User: What surface does this nanobody cover on its target, a SnoaL-like domain-containing protein from Actinomycetes?

Target: MSDVTVPEPVATFIAAVNAGDEEGFLNAFTDGGFVDDWGRVFPDRAAIKKWSDAEFLGAKGVLTPEKVTVDGSTVVVIGDWRSTHANGLSQFTFAVDGDKIASMTIREG

Starting nanobody: DVQLVESGGGLVQPGGSLRLSCAASGRTSSLEAMGWFRQAPGKEREFIGAILVSGRFTYYALSEKGRFTISRDNSKNTLYLQMNSLRPEDTAVYYCAASTRANPYLTDYDYWGQGTLVTVSS

In silico complex, binder last:
């Protein structure tokens, strides 16, 4: 079950997250990029960094993709999320803008 | 018509461990998430974390990582809070809560227990 292919730029983004690469993670977002974590919206780089330090990269989070769906500029990754704060099957929906990420929305997988 | 009953509270010395239980009864088929809260004297109620009823997704809001573990026994409709390395600041009334919404980050739960007191003192 290692055949899941994640398209760019999402593949590089996930690799940065899994490696704990904060600059790679933050720089992957567009200038107006945001995170919507189960309805908690982090609308800019500073808010994303603060949330990530506490709950995402700072929690040593690792996403293992299991299913990928692409519809235009939208990429949906369903995968197993493991961290010190949250664990479970999660749905990551990415709005892609060129080689960057305009938004990342997290819900139950 | 859902009842939540906490148990397992008591007096424990610093560094000790305690496991709290929350038994759910009544119309439990509508429940989607369960969580733990605590309230120390004179302080606001604090969200500890939650688990989806499926048992497959957990979230911890409380910043003291690794000391508290939330789990659920599906066969008994019972929620657990395992607390290790207890400190005097963990002294509080601990509340079990349940929601019909499958979102572990929400704190406006539909059903609440009456609480169980945990006192951490030498």
């Amino acid at each position: 079950m290692s055949d899941v292919t994640v398209p760019e730029p999402v593949a590089t983004f996930i690799a940065a997250v899994n490696a704990g690469d904060e600059e790679g993670f933050l720089n992957a977002f567009t200038d107006g990029g945001f995170v919507d974590d189960w309805g908690r919206v982090f609308p800019d780089r500073a808010a994303i960094k603060k949330w990530s330090d506490a709950e995402f990269l700072g929690a040593k989070g690792v996403l293992t993709p299991e299913k990928v769906t692409v519809d235009g500029s939208t990429v949906v990754v369903i995968g197993d999320w493991r961290s010190t704060h949250a664990n479970g099957l999660s749905q990551f929906t990415f709005a892609v803008d060129g080689d960057k990420i305009a938004s990342m929305t997290i819900r139950e997988g | 018509d859902v009842q939540l009953v906490e148990s397992g509270g008591g007096l424990v010395q610093p560094g000790g461990s305690l496991r709290l239980s929350c038994a759910a009864s009544g119309r439990t088929s509508s429940l989607e998430a369960m969580g733990w809260f605590r309230q120390a004297p004179g302080k606001e109620r604090e969200f500890i974390g939650a688990i989806l009823v499926s048992g497959r997704f957990t979230y911890y809001a409380l910043s003291e990582k690794g000391r508290f573990t939330i789990s659920r026994d599906n066969s008994k409709n019972t929620l657990y809070l395992q607390m290790n390395s207890l400190r005097p600041e963990d002294t509080a009334v601990y509340y079990c809560a349940a929601s019909t919404r499958a979102n572990p980050y929400l704190t406006d739960y539909d059903y609440w227990g009456q609480g169980t007191l945990v006192t951490v003192s030498s």

Advisor: The modelled site spans the target's stretch from His85 to Ser90, mostly strand, along with Asp37, Trp38, Arg40, Glu108, Gly109 and the helical Ala54 and Glu55. Numbering is sequential along each chain, without an antibody scheme. Every structure and binding outcome here comes from computation rather than experiment.

User: What does p.Tyr105His do in the binder's CDR3?

Advisor: Tyr105 has no reliable contacts, since the starting design cannot be placed with confidence. With histidine, predicted affinity is far higher, making this the best design so far. His105 rests against target Trp38 and Arg40 and hydrogen-bonds to Arg40. Its smaller ring, with a nitrogen that can accept a hydrogen bond, may suit that spot.

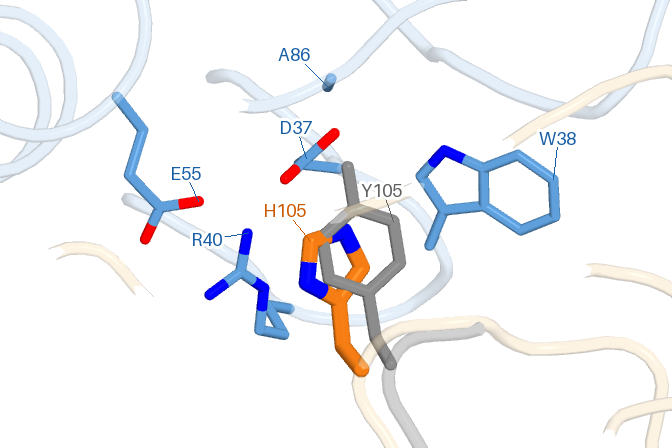
The p.Tyr105His edit near target Trp38 and Arg40, with the old side chain gray, the new one orange and target residues blue. Throughout, dashed lines are the polar contacts of just the one model drawn; the text counts only contacts that most of the models share.

User: Keeping His105, what about p.Tyr59Met in CDR2?

Advisor: Tyr59 lies against target His85 and Ala86. The edit is predicted to be harmless, but is not kept. Methionine covers the same residues, suggesting that a ring is unnecessary. Target His85 trades a hydrogen bond with the binder's Ala61 backbone for one with Tyr60's, and His105 gains one to target Asp37.

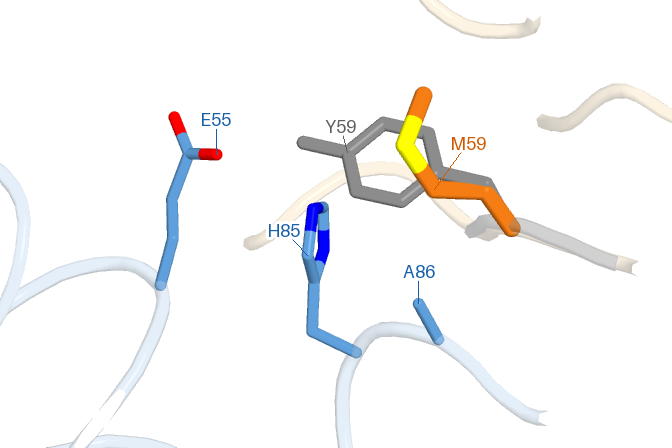
The p.Tyr59Met edit beside target Glu55, His85 and Ala86.

User: And p.Arg56His?

Advisor: In CDR2, Arg56 pairs backbones with target Leu89 and forms a salt bridge with Glu108. Predicted affinity is about the same, and arginine stays. Histidine only grazes target Asn87 and Gly88, so arginine's bonds seem dispensable here.

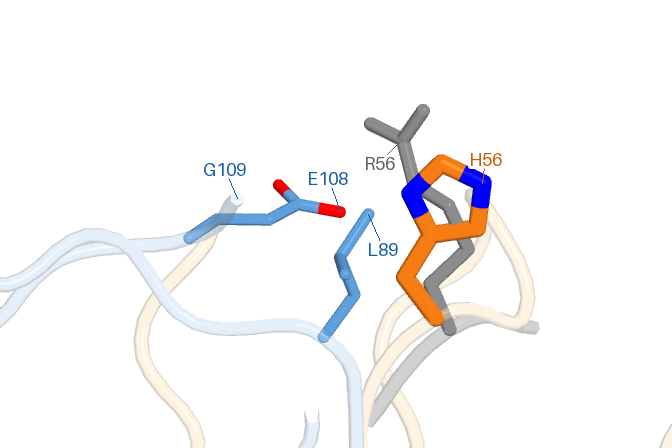
The p.Arg56His edit near target Leu89 and Glu108.

User: How does p.Thr58His fare?

Advisor: Thr58, also in CDR2, hydrogen-bonds backbone to backbone with target Asn87. This variant is predicted to bind far more weakly. That bond survives, but the one from binder Ala61's backbone to target His85 disappears, perhaps reflecting a shift in the neighbouring chain.

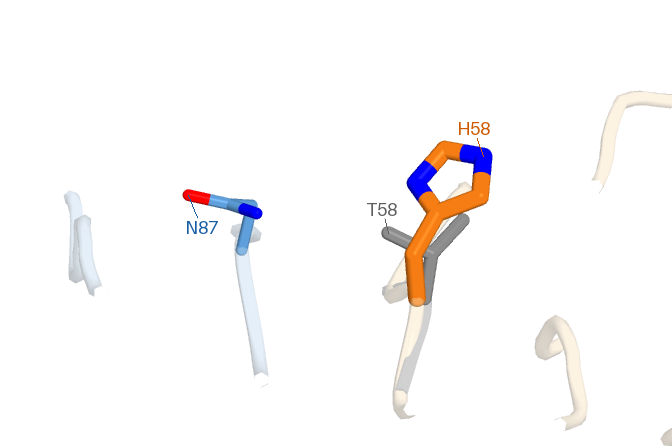
The p.Thr58His edit beside target Asn87.

User: What about p.Ser54Arg/p.Phe57Gln/p.Tyr59Asn/p.His105Glu?

Advisor: Ser54 hydrogen-bonds to target Glu108, and Phe57 sits against target Trp38 and Ala86 through Gly88. Tyr59 covers target His85 and Ala86, while His105 meets Trp38 and Arg40. By the model, the variant is far less likely to bind. No reliable placement emerges. Lost aromatic packing may contribute, but no edit can be singled out.

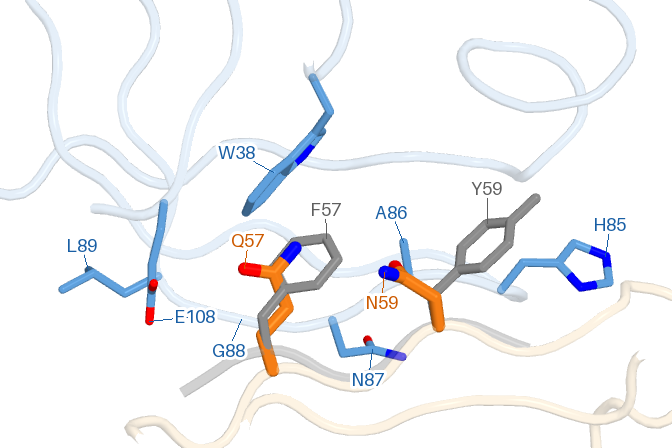
The p.Phe57Gln/p.Tyr59Asn edits, overlaid on the earlier pose, near target Trp38 and His85.

User: And p.Leu52Lys/p.Phe57Arg/p.Thr58Phe/p.His105Asp?

Advisor: Leu52 touches target Trp38 and Glu108, Phe57 and His105 also flank Trp38, and Thr58 pairs with target Asn87. The combination is predicted to be very harmful. The model cannot settle on a complex, possibly because charged groups make poor neighbours for the tryptophan.

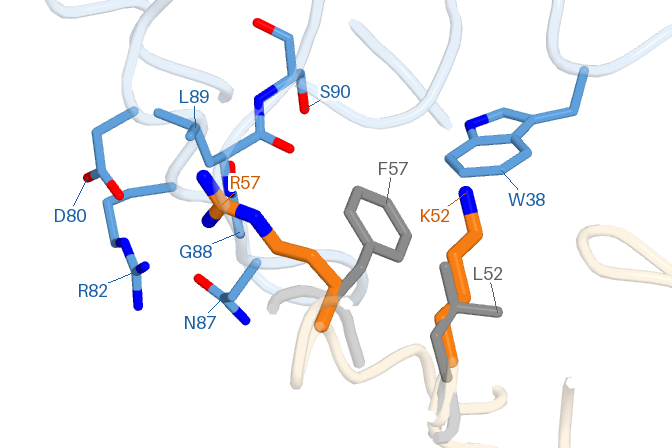
The p.Leu52Lys/p.Phe57Arg edits, overlaid on the earlier pose, near target Trp38 and Asn87.

User: What happens with p.Ser54Arg/p.Phe57Met/p.Thr58Asn/p.Pro104Ala?

Advisor: Ser54 and Thr58 bond to target Glu108 and Asn87 respectively, while Phe57 and Pro104 press against Trp38. Predicted affinity is much lower. The binder's position becomes uncertain. Crowding at 54 or a looser CDR3 could contribute, though the effects are inseparable.

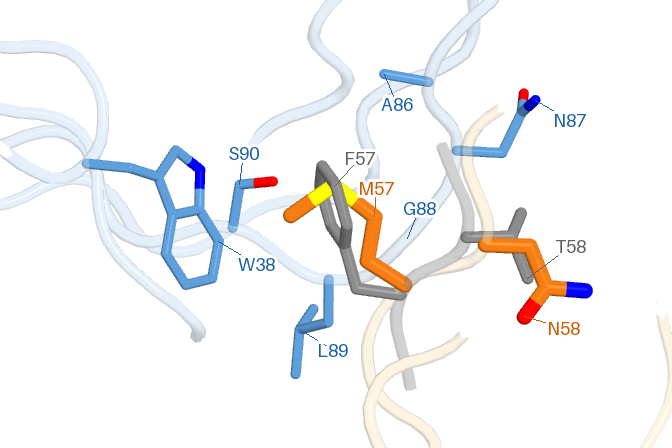
The p.Phe57Met/p.Thr58Asn edits, overlaid on the earlier pose, near target Trp38 and Asn87.

User: What about p.Tyr59Phe alone?

Advisor: Tyrosine's ring contacts target His85 and Ala86. The variant is inferior by the score. Phenylalanine only brushes them, and binder Ala61 loses its backbone bond to His85, although His105 gains a hydrogen bond to target Asp37. The hydroxyl may help seat a rigid ring, help that flexible methionine would not need.

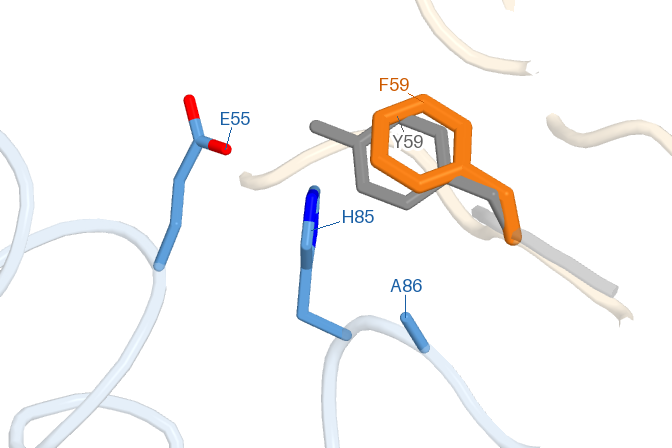
The p.Tyr59Phe edit beside target Glu55, His85 and Ala86.

User: And p.Arg56His/p.Phe57Trp/p.Thr58Asn/p.His105Trp?

Advisor: Binder residues 56 to 58 follow the target strand from Ala86 to Leu89, and His105 bonds to target Arg40. This variant is predicted to bind much more weakly. It has no dependable docked position. The tryptophans may crowd target Trp38, but only the edit at 56 has been seen alone, when it made little difference.

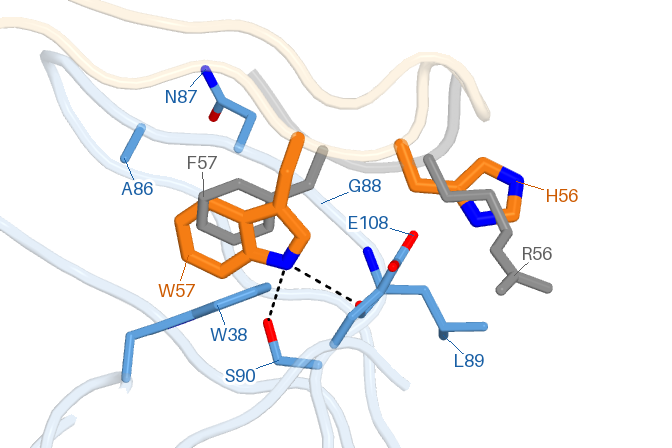
The p.Arg56His/p.Phe57Trp edits near target Trp38, Leu89 and Glu108.

User: What does p.Ala102Lys do?

Advisor: Ala102, in CDR3, makes only glancing contact with target Trp38. Predicted affinity is higher, and Lys102 joins His105 in the best design so far. Lysine lies against target Glu108 and forms a salt bridge with it, so its reach and positive charge probably explain the gain.

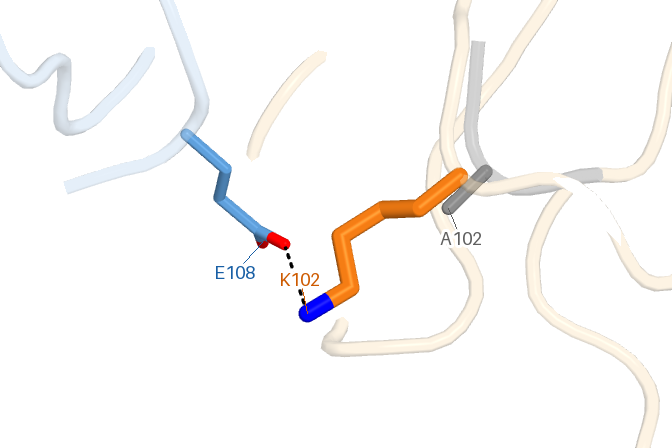
The p.Ala102Lys edit beside target Glu108.

User: On that design, what about p.Thr58Ile?

Advisor: Thr58 still pairs with the backbone of target Asn87. The edit is predicted to be very harmful. Isoleucine preserves the pairing, but binder framework residue Leu62 loses contact with target Glu55. As with histidine, the cost may arise further along the chain.

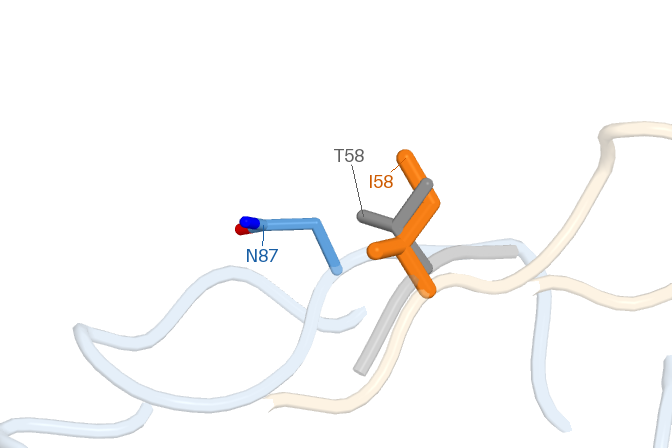
The p.Thr58Ile edit beside target Asn87.

User: And p.Arg56Lys/p.Thr58Ile/p.Tyr59Met/p.Leu106Pro?

Advisor: In this design Arg56 only skims target Asn87 through Leu89, and Thr58 pairs with Asn87. Tyr59 covers target His85 and Ala86 and hydrogen-bonds to Glu55, while CDR3's Leu106 has no lasting contact. The variant is superior by the score, and all these edits carry forward.

Lys56 pairs backbones with target Leu89 and nestles against Leu89 and Glu108. Ile58 keeps the backbone bond, Met59 keeps the packing, Pro106 makes no regular contact, and His105 adds a hydrogen bond to target Asp37. Since Ile58 alone is predicted to be harmful, its effect apparently depends on the other edits, though the contacts do not show which compensates.

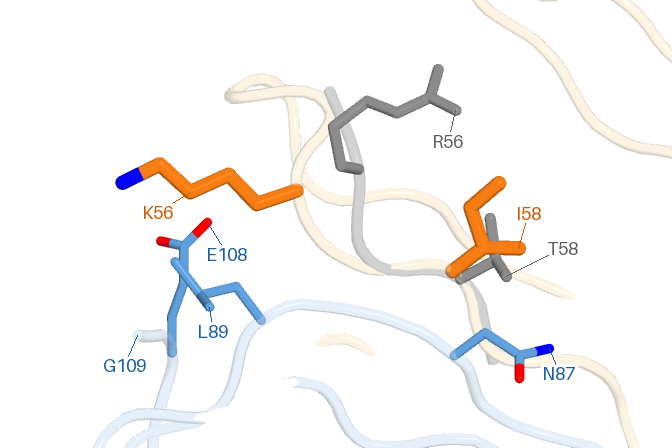
The p.Arg56Lys/p.Thr58Ile edits near target Asn87, Leu89 and Glu108.

User: From there, how does p.Met59Ser fare?

Advisor: Met59 rests on target His85 and Ala86. With serine, predicted affinity is far lower. It scarcely reaches either residue, and Lys56 loses its packing against target Leu89. Serine is probably too short to fill this space.

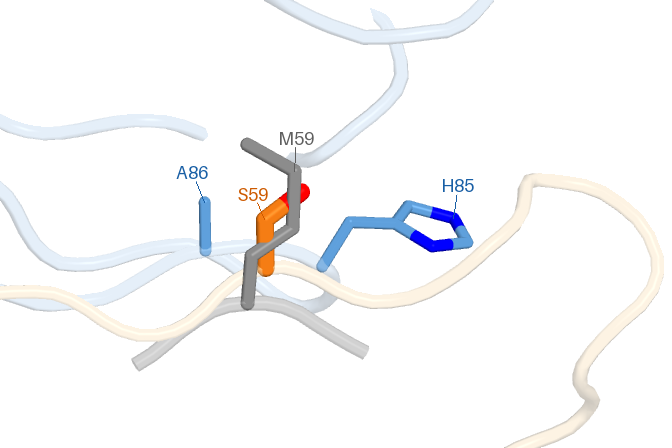
The p.Met59Ser edit beside target His85 and Ala86.

User: What about p.Ile58Pro?

Advisor: Ile58 hydrogen-bonds to target Asn87 through the main chain. By the model, this variant is much less likely to bind. No convincing complex forms. Proline lacks an amide hydrogen and restricts the backbone, which plausibly disrupts pairing with the strand.

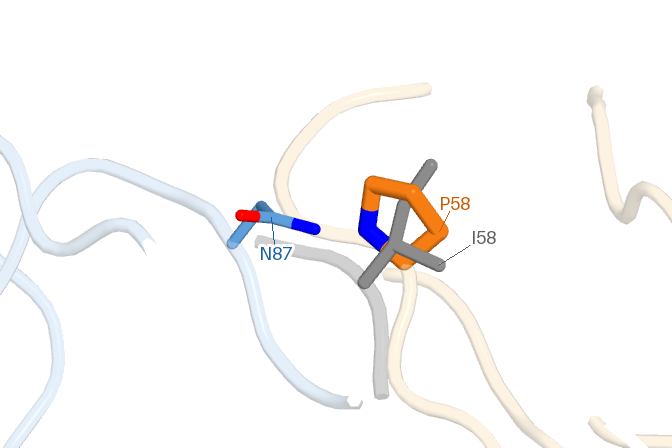
The p.Ile58Pro edit, overlaid on the earlier pose, beside target Asn87.

User: And p.Leu52Tyr/p.Ile58Thr/p.Pro104Ala/p.His105Gly?

Advisor: Leu52, Pro104 and His105 surround target Trp38, His105 bonds to Asp37 and Arg40, and Ile58 pairs with target Asn87. The variant is far inferior by the score. Its placement is unreliable, perhaps because the pocket around Trp38 is dismantled, though the blame cannot be divided.

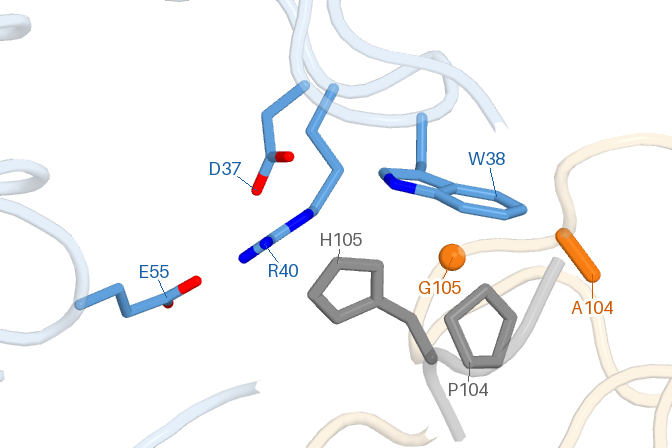
The p.Pro104Ala/p.His105Gly edits near target Asp37, Trp38 and Arg40.

User: What happens with p.Leu52Ile/p.Lys56Arg/p.Ile58Thr/p.Asn103Gly?

Advisor: Leu52 touches target Trp38 and Glu108, Lys56 and Ile58 pair with the target strand, and Asn103 hydrogen-bonds to Trp38's backbone. This combination is predicted to bind far more weakly. Strand pairing persists and Arg56 forms a salt bridge with target Glu108, but Ile52 contacts only Trp38, which Gly103 hardly reaches. Lost packing and the missing asparagine bond may both matter, but neither is isolated.

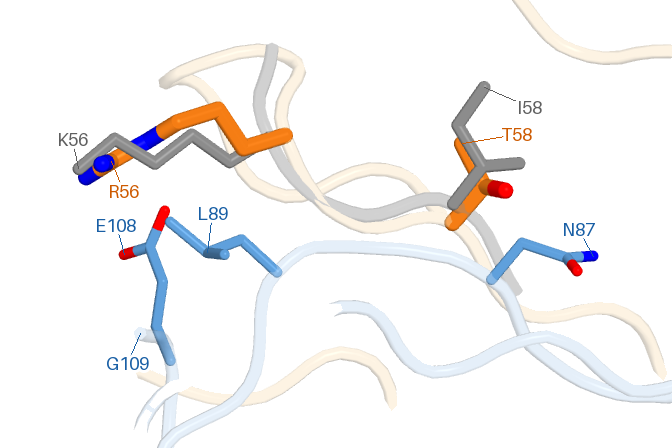
The p.Lys56Arg/p.Ile58Thr edits near target Asn87, Leu89 and Glu108.

User: Which design is best overall, and what does this target want?

Advisor: The best carries p.Arg56Lys/p.Thr58Ile/p.Tyr59Met/p.Ala102Lys/p.Tyr105His/p.Leu106Pro. It is predicted to bind far more tightly than the start, with a confidently modelled interface.

Final nanobody: DVQLVESGGGLVQPGGSLRLSCAASGRTSSLEAMGWFRQAPGKEREFIGAILVSGKFIMYALSEKGRFTISRDNSKNTLYLQMNSLRPEDTAVYYCAASTRKNPHPTDYDYWGQGTLVTVSS

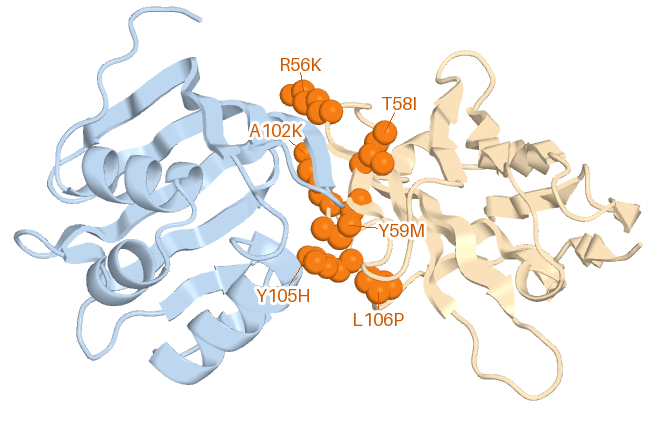
The final complex, with the target pale blue, the binder pale orange and side chains that differ from the start as orange spheres.

The predictions favor a binder whose backbone at 56, 58 and 60 pairs with target Leu89, Asn87 and His85. Methionine or tyrosine at 59 covers target His85 and Ala86, and Leu62 reaches the helix. Target Trp38 is surrounded by Leu52, Phe57, Pro104 and His105, with Asn103 bonding to its backbone, while target Glu108 takes a hydrogen bond from Ser54 and a salt bridge from Lys102.

Single edits best support a compact, hydrogen-bonding ring at 105 and a long, positive side chain at 102. The predictions disfavor serine or phenylalanine at 59, proline or histidine at 58, and combined replacements around Trp38. Isoleucine at 58 is favored only alongside its accompanying edits.